# Nanobody variants against a STAS/SEC14 domain-containing protein

Target, from Gammaproteobacteria: MKGQITITHEGDHIKVLADGEKSYQFAEALWSQVIDECQKNQCFNVLGIATTTVPIETYDALEMADLFERLEIDGQYRIAWVEMNPEAYRTIFFIESVLSNRGLPGRVFLEVEEARNWLLKASHS

Starting nanobody, numbered sequentially rather than by an antibody scheme: QVQLVESGGGLVQPGGSLRLSCAASGFISGIYYMGWYRQAPGKQRELVARFVSWFLEVYADSVKGRFTISGDNAKNTVYLQMNSLKPEDTAVYYCNAATRLSPGKGDYEQYWGQGTQVTVSS

Predicted starting complex, target first:
Amino acid sequence: MKGQITITHEGDHIKVLADGEKSYQFAEALWSQVIDECQKNQCFNVLGIATTTVPIETYDALEMADLFERLEIDGQYRIAWVEMNPEAYRTIFFIESVLSNRGLPGRVFLEVEEARNWLLKASHS
Amino acid sequence: QVQLVESGGGLVQPGGSLRLSCAASGFISGIYYMGWYRQAPGKQRELVARFVSWFLEVYADSVKGRFTISGDNAKNTVYLQMNSLKPEDTAVYYCNAATRLSPGKGDYEQYWGQGTQVTVSS
Repeated sequence: MKGQITITHEGDHIKVLADGEKSYQFAEALWSQVIDECQKNQCFNVLGIATTTVPIETYDALEMADLFERLEIDGQYRIAWVEMNPEAYRTIFFIESVLSNRGLPGRVFLEVEEARNWLLKASHS
Repeated sequence: QVQLVESGGGLVQPGGSLRLSCAASGFISGIYYMGWYRQAPGKQRELVARFVSWFLEVYADSVKGRFTISGDNAKNTVYLQMNSLKPEDTAVYYCNAATRLSPGKGDYEQYWGQGTQVTVSS
């Protein structure tokens, strides 16, 4: 088993729990499935929670931006990603910056409740 | 012509187990994902489990820890091991498979099986 995710539609957002080796193959499969669920449920708020602790190389940021563009993940989506391991947070934060520079969605948090509050506050406005 | 052939449904008591299988027959190139949805009477069809790129296991929260999906790429076949079955698992289970229509896009051609009944009751 190389990777496992759990996807739940919780009314006003899609929740994704991700457990597995961090790799481009894992990311591609994960985001393809998340986008599929968003479209099927017509729900474009995404809360992702990473449970893995494996560090990600910084060059992965450009591949993630390319992936988002290929999957047409645009401003229709509101994405909060939680990385609770502080060592991984810096790498993921860099990915957020690369995404932002290309006008792509995604914001990174260390804590689930902060991410949920950010994600759902905009949905209520 | 592609057909999905399901087997393994049936009647079982709470706490029991069943193993579903689904094989794609006919010529099919590049299955990207394959798995299972279910639909109980009066409810919407929902994802149960999916095997993506013969690599990633995807589960609904309601079945995680009880159901395990696996697959055999060489046979274009997936299996769903269902343990600790509950009455709320009663539904028609549909096999679903998809091939990508365009590289790097979310366009899929989807295939569906006819469904197999799973009934969990005393």

All structures and binding effects here are computed, not measured, and may be mistaken.

## p.Tyr33Leu and p.Glu57Leu

Would these swaps hurt the binder's grip on the target?

Prediction: Yes, binding weakens relative to the starting design, which remains the parent. In CDR1, Tyr33 grazes target Gln33 and Asp36. In CDR2, Glu57 pairs its backbone with target Gly3 and Ile5 and hydrogen-bonds to Gln4, which leucine's side chain cannot do. The variant has no reliable placement, and neither swap can be singled out.

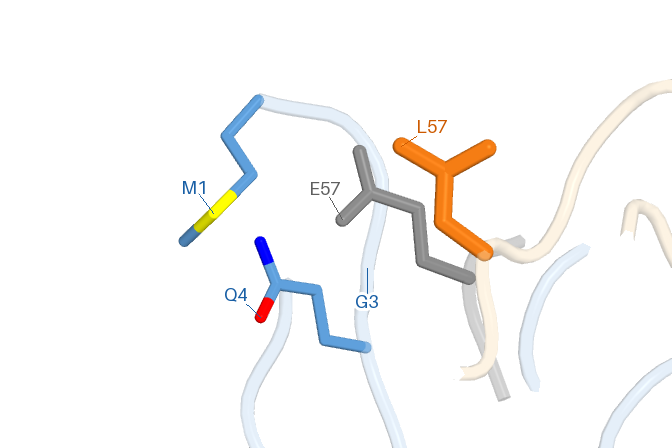
The p.Glu57Leu swap near target Met1, Gly3 and Gln4, with the old side chain gray, the new one orange and target residues blue. Here and below, any dashes link polar atoms that lie close in one sampled model; the text follows the consensus of the predictions, so the two can differ.

## p.Gly104Leu

Should I worry that this swap might wreck binding?

Prediction: Binding does worsen, so the parent stays. Gly104 in CDR3 only brushes target Arg70 and Leu71, and the variant's position on the target is uncertain. Such faint contacts do not explain the loss.

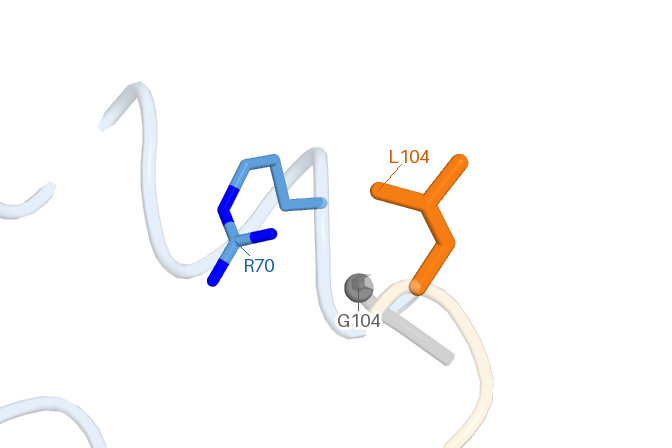
The p.Gly104Leu swap near target Arg70.

## p.Tyr32Ser and p.Phe55Tyr

Does this pair compromise recognition of the target?

Prediction: Yes, recognition suffers, and the parent is kept. Tyr32 in CDR1 rests against target Ser32 and hydrogen-bonds to it, while Phe55 in CDR2 lies on target Lys2, Gln25 and Phe26. No dependable complex emerges. Serine's shorter reach or tyrosine's added hydroxyl could be responsible.

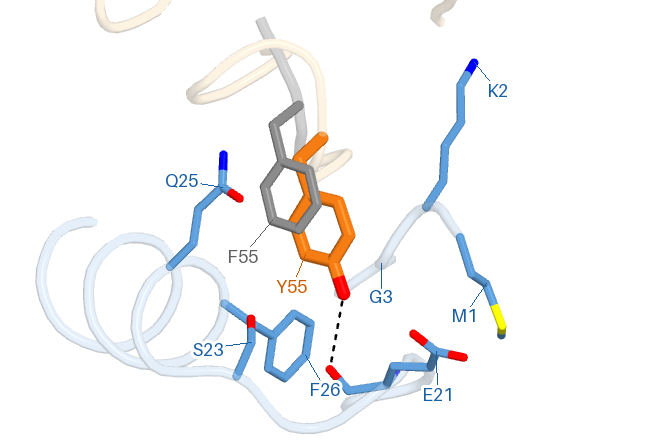
The p.Phe55Tyr swap near target Lys2, Gln25 and Phe26.

## p.Tyr32Arg

Where does this variant stand relative to the parent?

Prediction: Behind it, so the swap is dropped. Arginine can hydrogen-bond, but it is charged and flexible, and the model finds no convincing fit. Both variants lacking Tyr32 do worse, suggesting that its ring helps seat this parent against target Ser32.

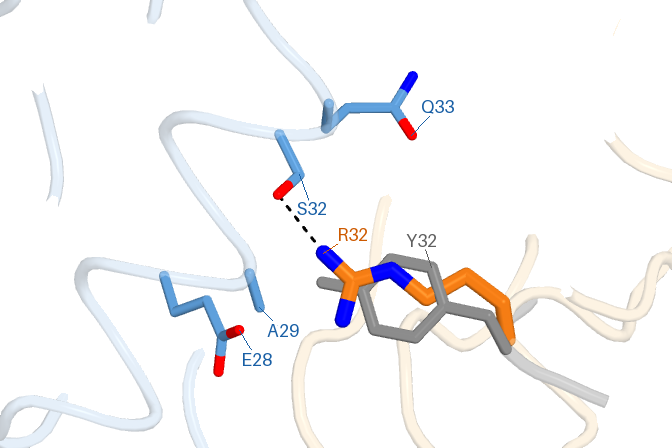
The p.Tyr32Arg swap near target Glu28, Ala29, Ser32 and Gln33.

## p.Val52Thr

How does this variant fare against the target?

Prediction: Worse than the parent, which stays. Val52 in CDR2 sits against Gln33 on a target helix. Threonine is similar in shape but trades a methyl for a hydroxyl. With no trustworthy complex to inspect, a preference for a nonpolar side chain is only an inference.

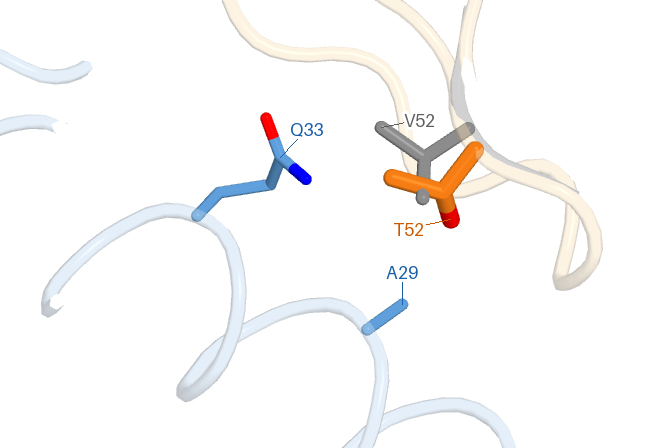
The p.Val52Thr swap near target Ala29 and Gln33, with the variant overlaid on the parent's pose.

## p.Ser53Gly

Would this swap loosen the binder's hold?

Prediction: No, binding improves, and the variant becomes the parent. Ser53 in CDR2 has no lasting target contact, and glycine merely skims target Gln25. Nearby, however, binder Leu56 now reaches target Leu30, and binder Val58 reaches target Gln33. Glycine's backbone freedom may let the loop settle against the helix.

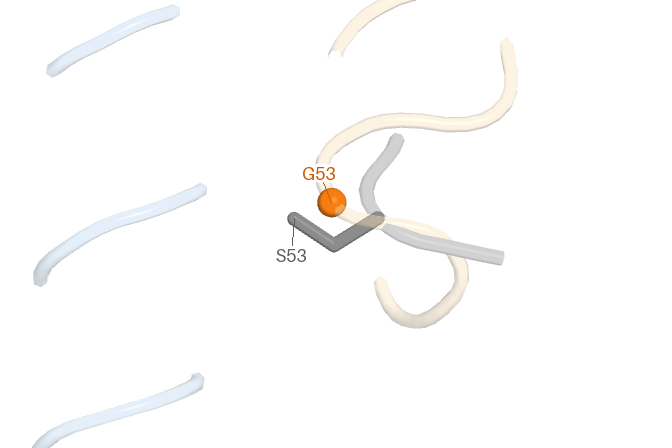
The p.Ser53Gly swap, with no target residue close enough to draw.

## p.Val52Trp

Is there reason to fear for binding here?

Prediction: Yes, it becomes far worse, and the swap is discarded. In the parent, Val52 fits against target Ala29 and Gln33, while the variant cannot be placed with confidence. Tryptophan is probably too bulky. Together with the threonine result, this suggests a small, nonpolar site.

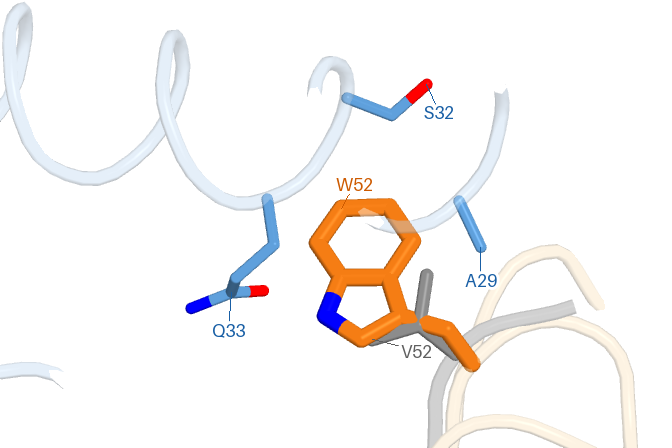
The p.Val52Trp swap near target Ala29, Ser32 and Gln33, overlaid on the parent's pose.

## p.Pro103Glu

Does this swap impair recognition?

Prediction: No, recognition is about the same, and the parent is retained. Pro103 in CDR3 touches target Glu72. Glutamate instead forms a salt bridge with target Arg70, but approaches the like-charged Glu28. Binder Arg50 also loses its salt bridge to target Asp36, so gains and losses may cancel.

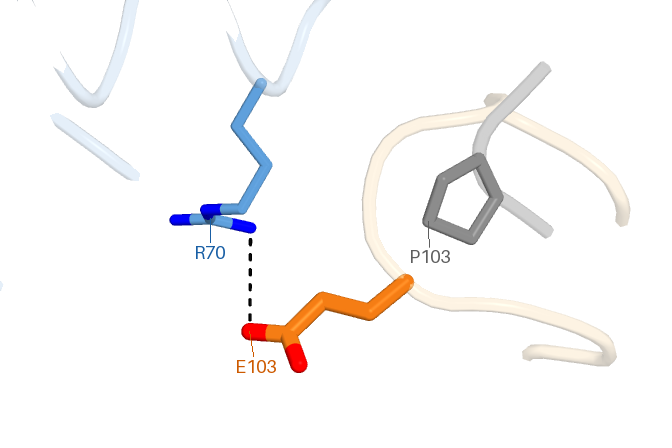
The p.Pro103Glu swap near target Arg70, with the parent overlaid on the variant's pose.

## p.Gly53Ala and p.Leu56Ile

Where does this pair leave the binder?

Prediction: Far behind the parent, which stays. Gly53 lies at the fringe, by target Gln25. Leu56 nestles between the target's strand (Gly3, Gln4, Ile5) and helix (Phe26, Ala29, Leu30). The variant has no credible docked position. Alanine may restrict the loop, or isoleucine's branch near the backbone may spoil the fit.

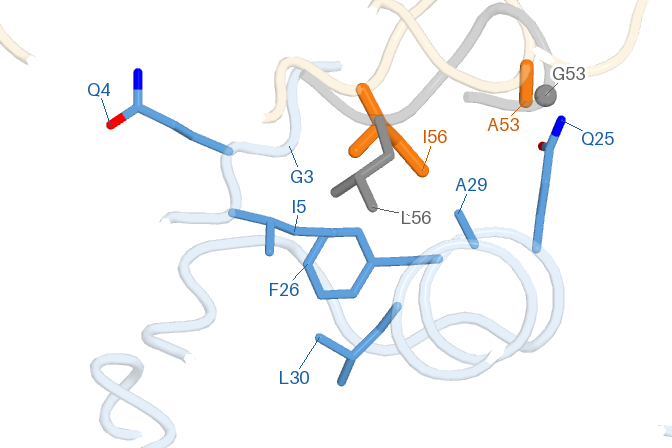
The p.Gly53Ala and p.Leu56Ile swaps near target Ile5, Gln25, Phe26 and Ala29.

## p.Arg100Leu and p.Pro103Asn

How does this variant compare with the parent?

Prediction: It fares far worse and is set aside. In CDR3, Arg100 forms a salt bridge with target Glu28, and Pro103 touches target Glu72. No reliable complex results. Leucine's inability to pair charges is a plausible cause, but asparagine could contribute too.

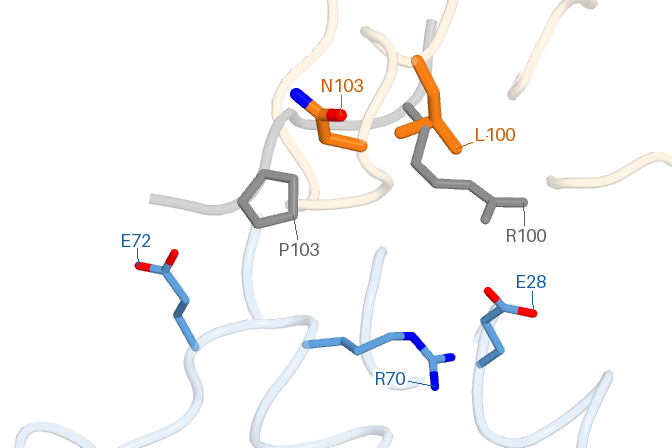
The p.Arg100Leu and p.Pro103Asn swaps near target Glu28, Arg70 and Glu72, overlaid on the parent's pose.

## p.Tyr108Lys and p.Gln110Glu

Would these swaps weaken the binder's grip?

Prediction: No, they strengthen it, and both carry forward. In CDR3, Tyr108 hydrogen-bonds to target Asp36, while Gln110 has no consistent partner. Now Lys108 forms a salt bridge with Asp36, and Glu110 with target Lys40. Framework Tyr37 also shifts its hydrogen bond from Lys40 to target Glu37. Complementing the helix's charges probably outweighs Lys108's closeness to Lys40, though neither swap is tested alone.

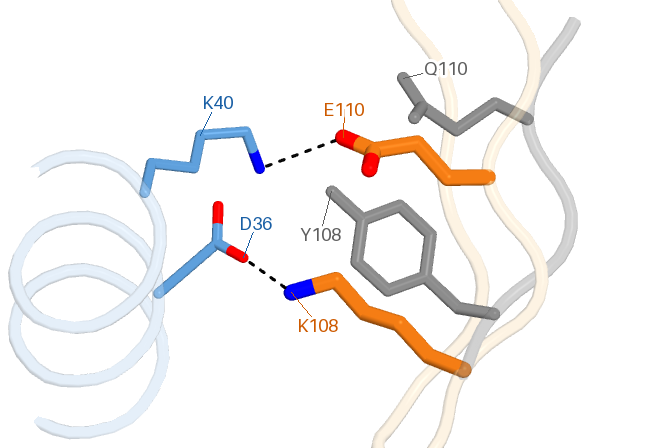
The p.Tyr108Lys and p.Gln110Glu swaps near target Asp36 and Lys40.

## p.Phe55Trp

Should I be concerned about binding with this swap?

Prediction: No, binding is enhanced, giving a new parent. Phe55 covers target Gln25 and Phe26, and tryptophan extends that coverage to Met1, Lys2 and Ala29. The broader ring seems to bridge the target's N-terminus and helix, more than offsetting binder Leu56's lost contact with target Leu30.

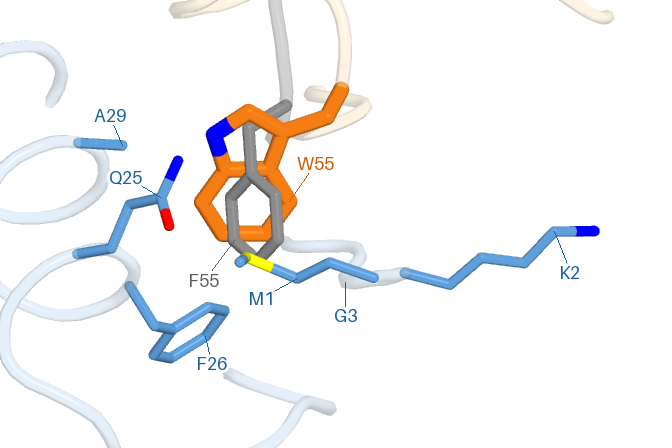
The p.Phe55Trp swap near target Met1, Lys2, Gln25, Phe26 and Ala29.

## p.Pro103Ala and p.Gly104Leu

Do these swaps compromise recognition?

Prediction: No, recognition improves, and both join the parent. Neither CDR3 position keeps steady contact with the target before or after. The only new encounter, binder Arg100 near the like-charged target Arg70, cannot explain the gain. Loop shape may matter. Since p.Gly104Leu alone hurts the starting design, its effect may depend on the surrounding sequence.

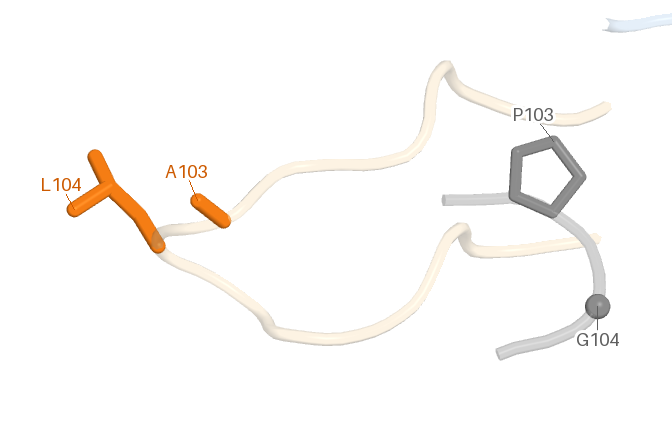
The p.Pro103Ala and p.Gly104Leu swaps, with the parent overlaid on the variant's pose and no target residue close enough to draw.

## p.Trp55Phe and p.Glu110Gln

Where does this variant rank against the parent?

Prediction: Far behind, so Trp55 and Glu110 stay. Phenylalanine keeps target Lys2, Gln25 and Phe26 but gives up Met1, Gly3 and Ala29. Neutral glutamine loses the salt bridge to target Lys40, and framework Leu47 leaves target Ile7 and Glu37. The earlier single swap supports tryptophan's value, but glutamate's share remains uncertain.

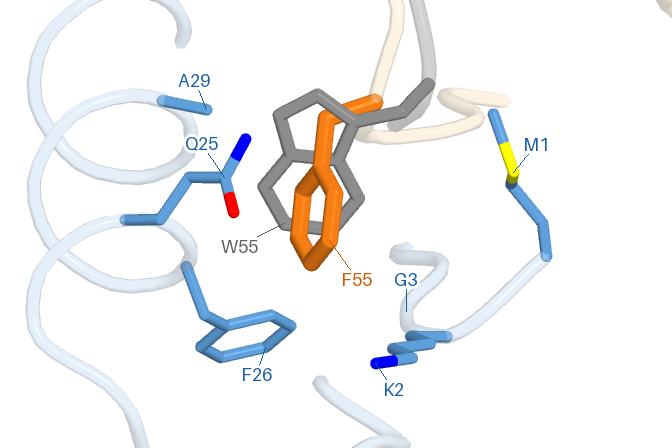
The p.Trp55Phe swap near target Met1, Lys2, Gly3, Phe26 and Ala29.

## p.Tyr59Gln

How does this variant do against the target?

Prediction: Far worse, and the parent stands. Tyr59 in CDR2 pairs its backbone with target Ile5 and Ile7 and leans on Gln4. Glutamine preserves the pairing but loses that packing. Binder Tyr33 also shifts from target Ser32 to Asp36 and Lys40, and binder Leu47 leaves target Ile7. The ring apparently helps hold the wider interface in place.

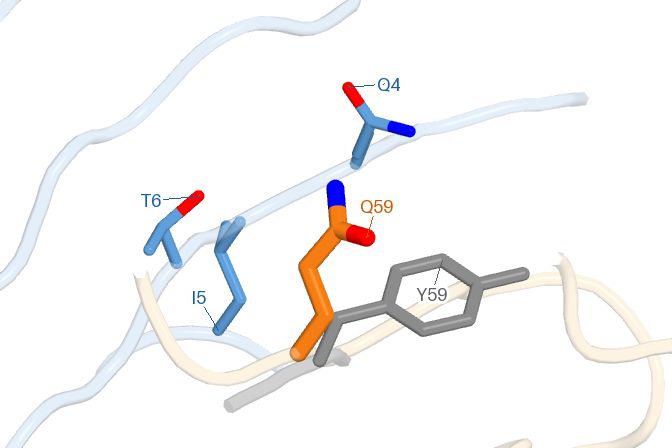
The p.Tyr59Gln swap near target Gln4, Ile5 and Thr6.

## What the target wants

The best design carries p.Ser53Gly, p.Phe55Trp, p.Pro103Ala, p.Gly104Leu, p.Tyr108Lys and p.Gln110Glu. It is predicted to bind far better than the start, with a confidently modelled interface.

Its sequence: QVQLVESGGGLVQPGGSLRLSCAASGFISGIYYMGWYRQAPGKQRELVARFVGWWLEVYADSVKGRFTISGDNAKNTVYLQMNSLKPEDTAVYYCNAATRLSALKGDKEEYWGQGTQVTVSS

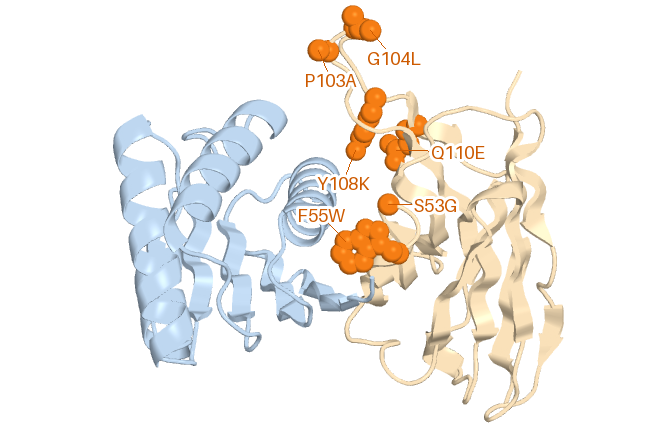
The final complex, with the target pale blue, the binder pale orange and side chains that differ from the start as orange spheres.

The predictions favor a binder that grips both the target's N-terminal strand and the adjacent helix. The backbones of binder Glu57, Tyr59 and Asp61 pair with the strand, while Leu56 and Val58 pack between strand and helix. Side chains matter too: the preferred ones are a broad tryptophan at 55, an aromatic ring at 59, a small nonpolar valine at 52 and flexible glycine at 53.

Along the helix, the models favor complementary charges: binder Arg100 facing target Glu28, binder Arg50 and Lys108 facing Asp36, and binder Glu110 facing Lys40. Binder Tyr33 and Tyr37 add packing and hydrogen bonds at target Ser32 and Glu37, respectively.

The predictions argue against bulk or polarity at binder position 52, arginine at 32 and trading away the rings of Trp55 or Tyr59. An extra salt bridge from position 103 brings no expected advantage when other contacts give way.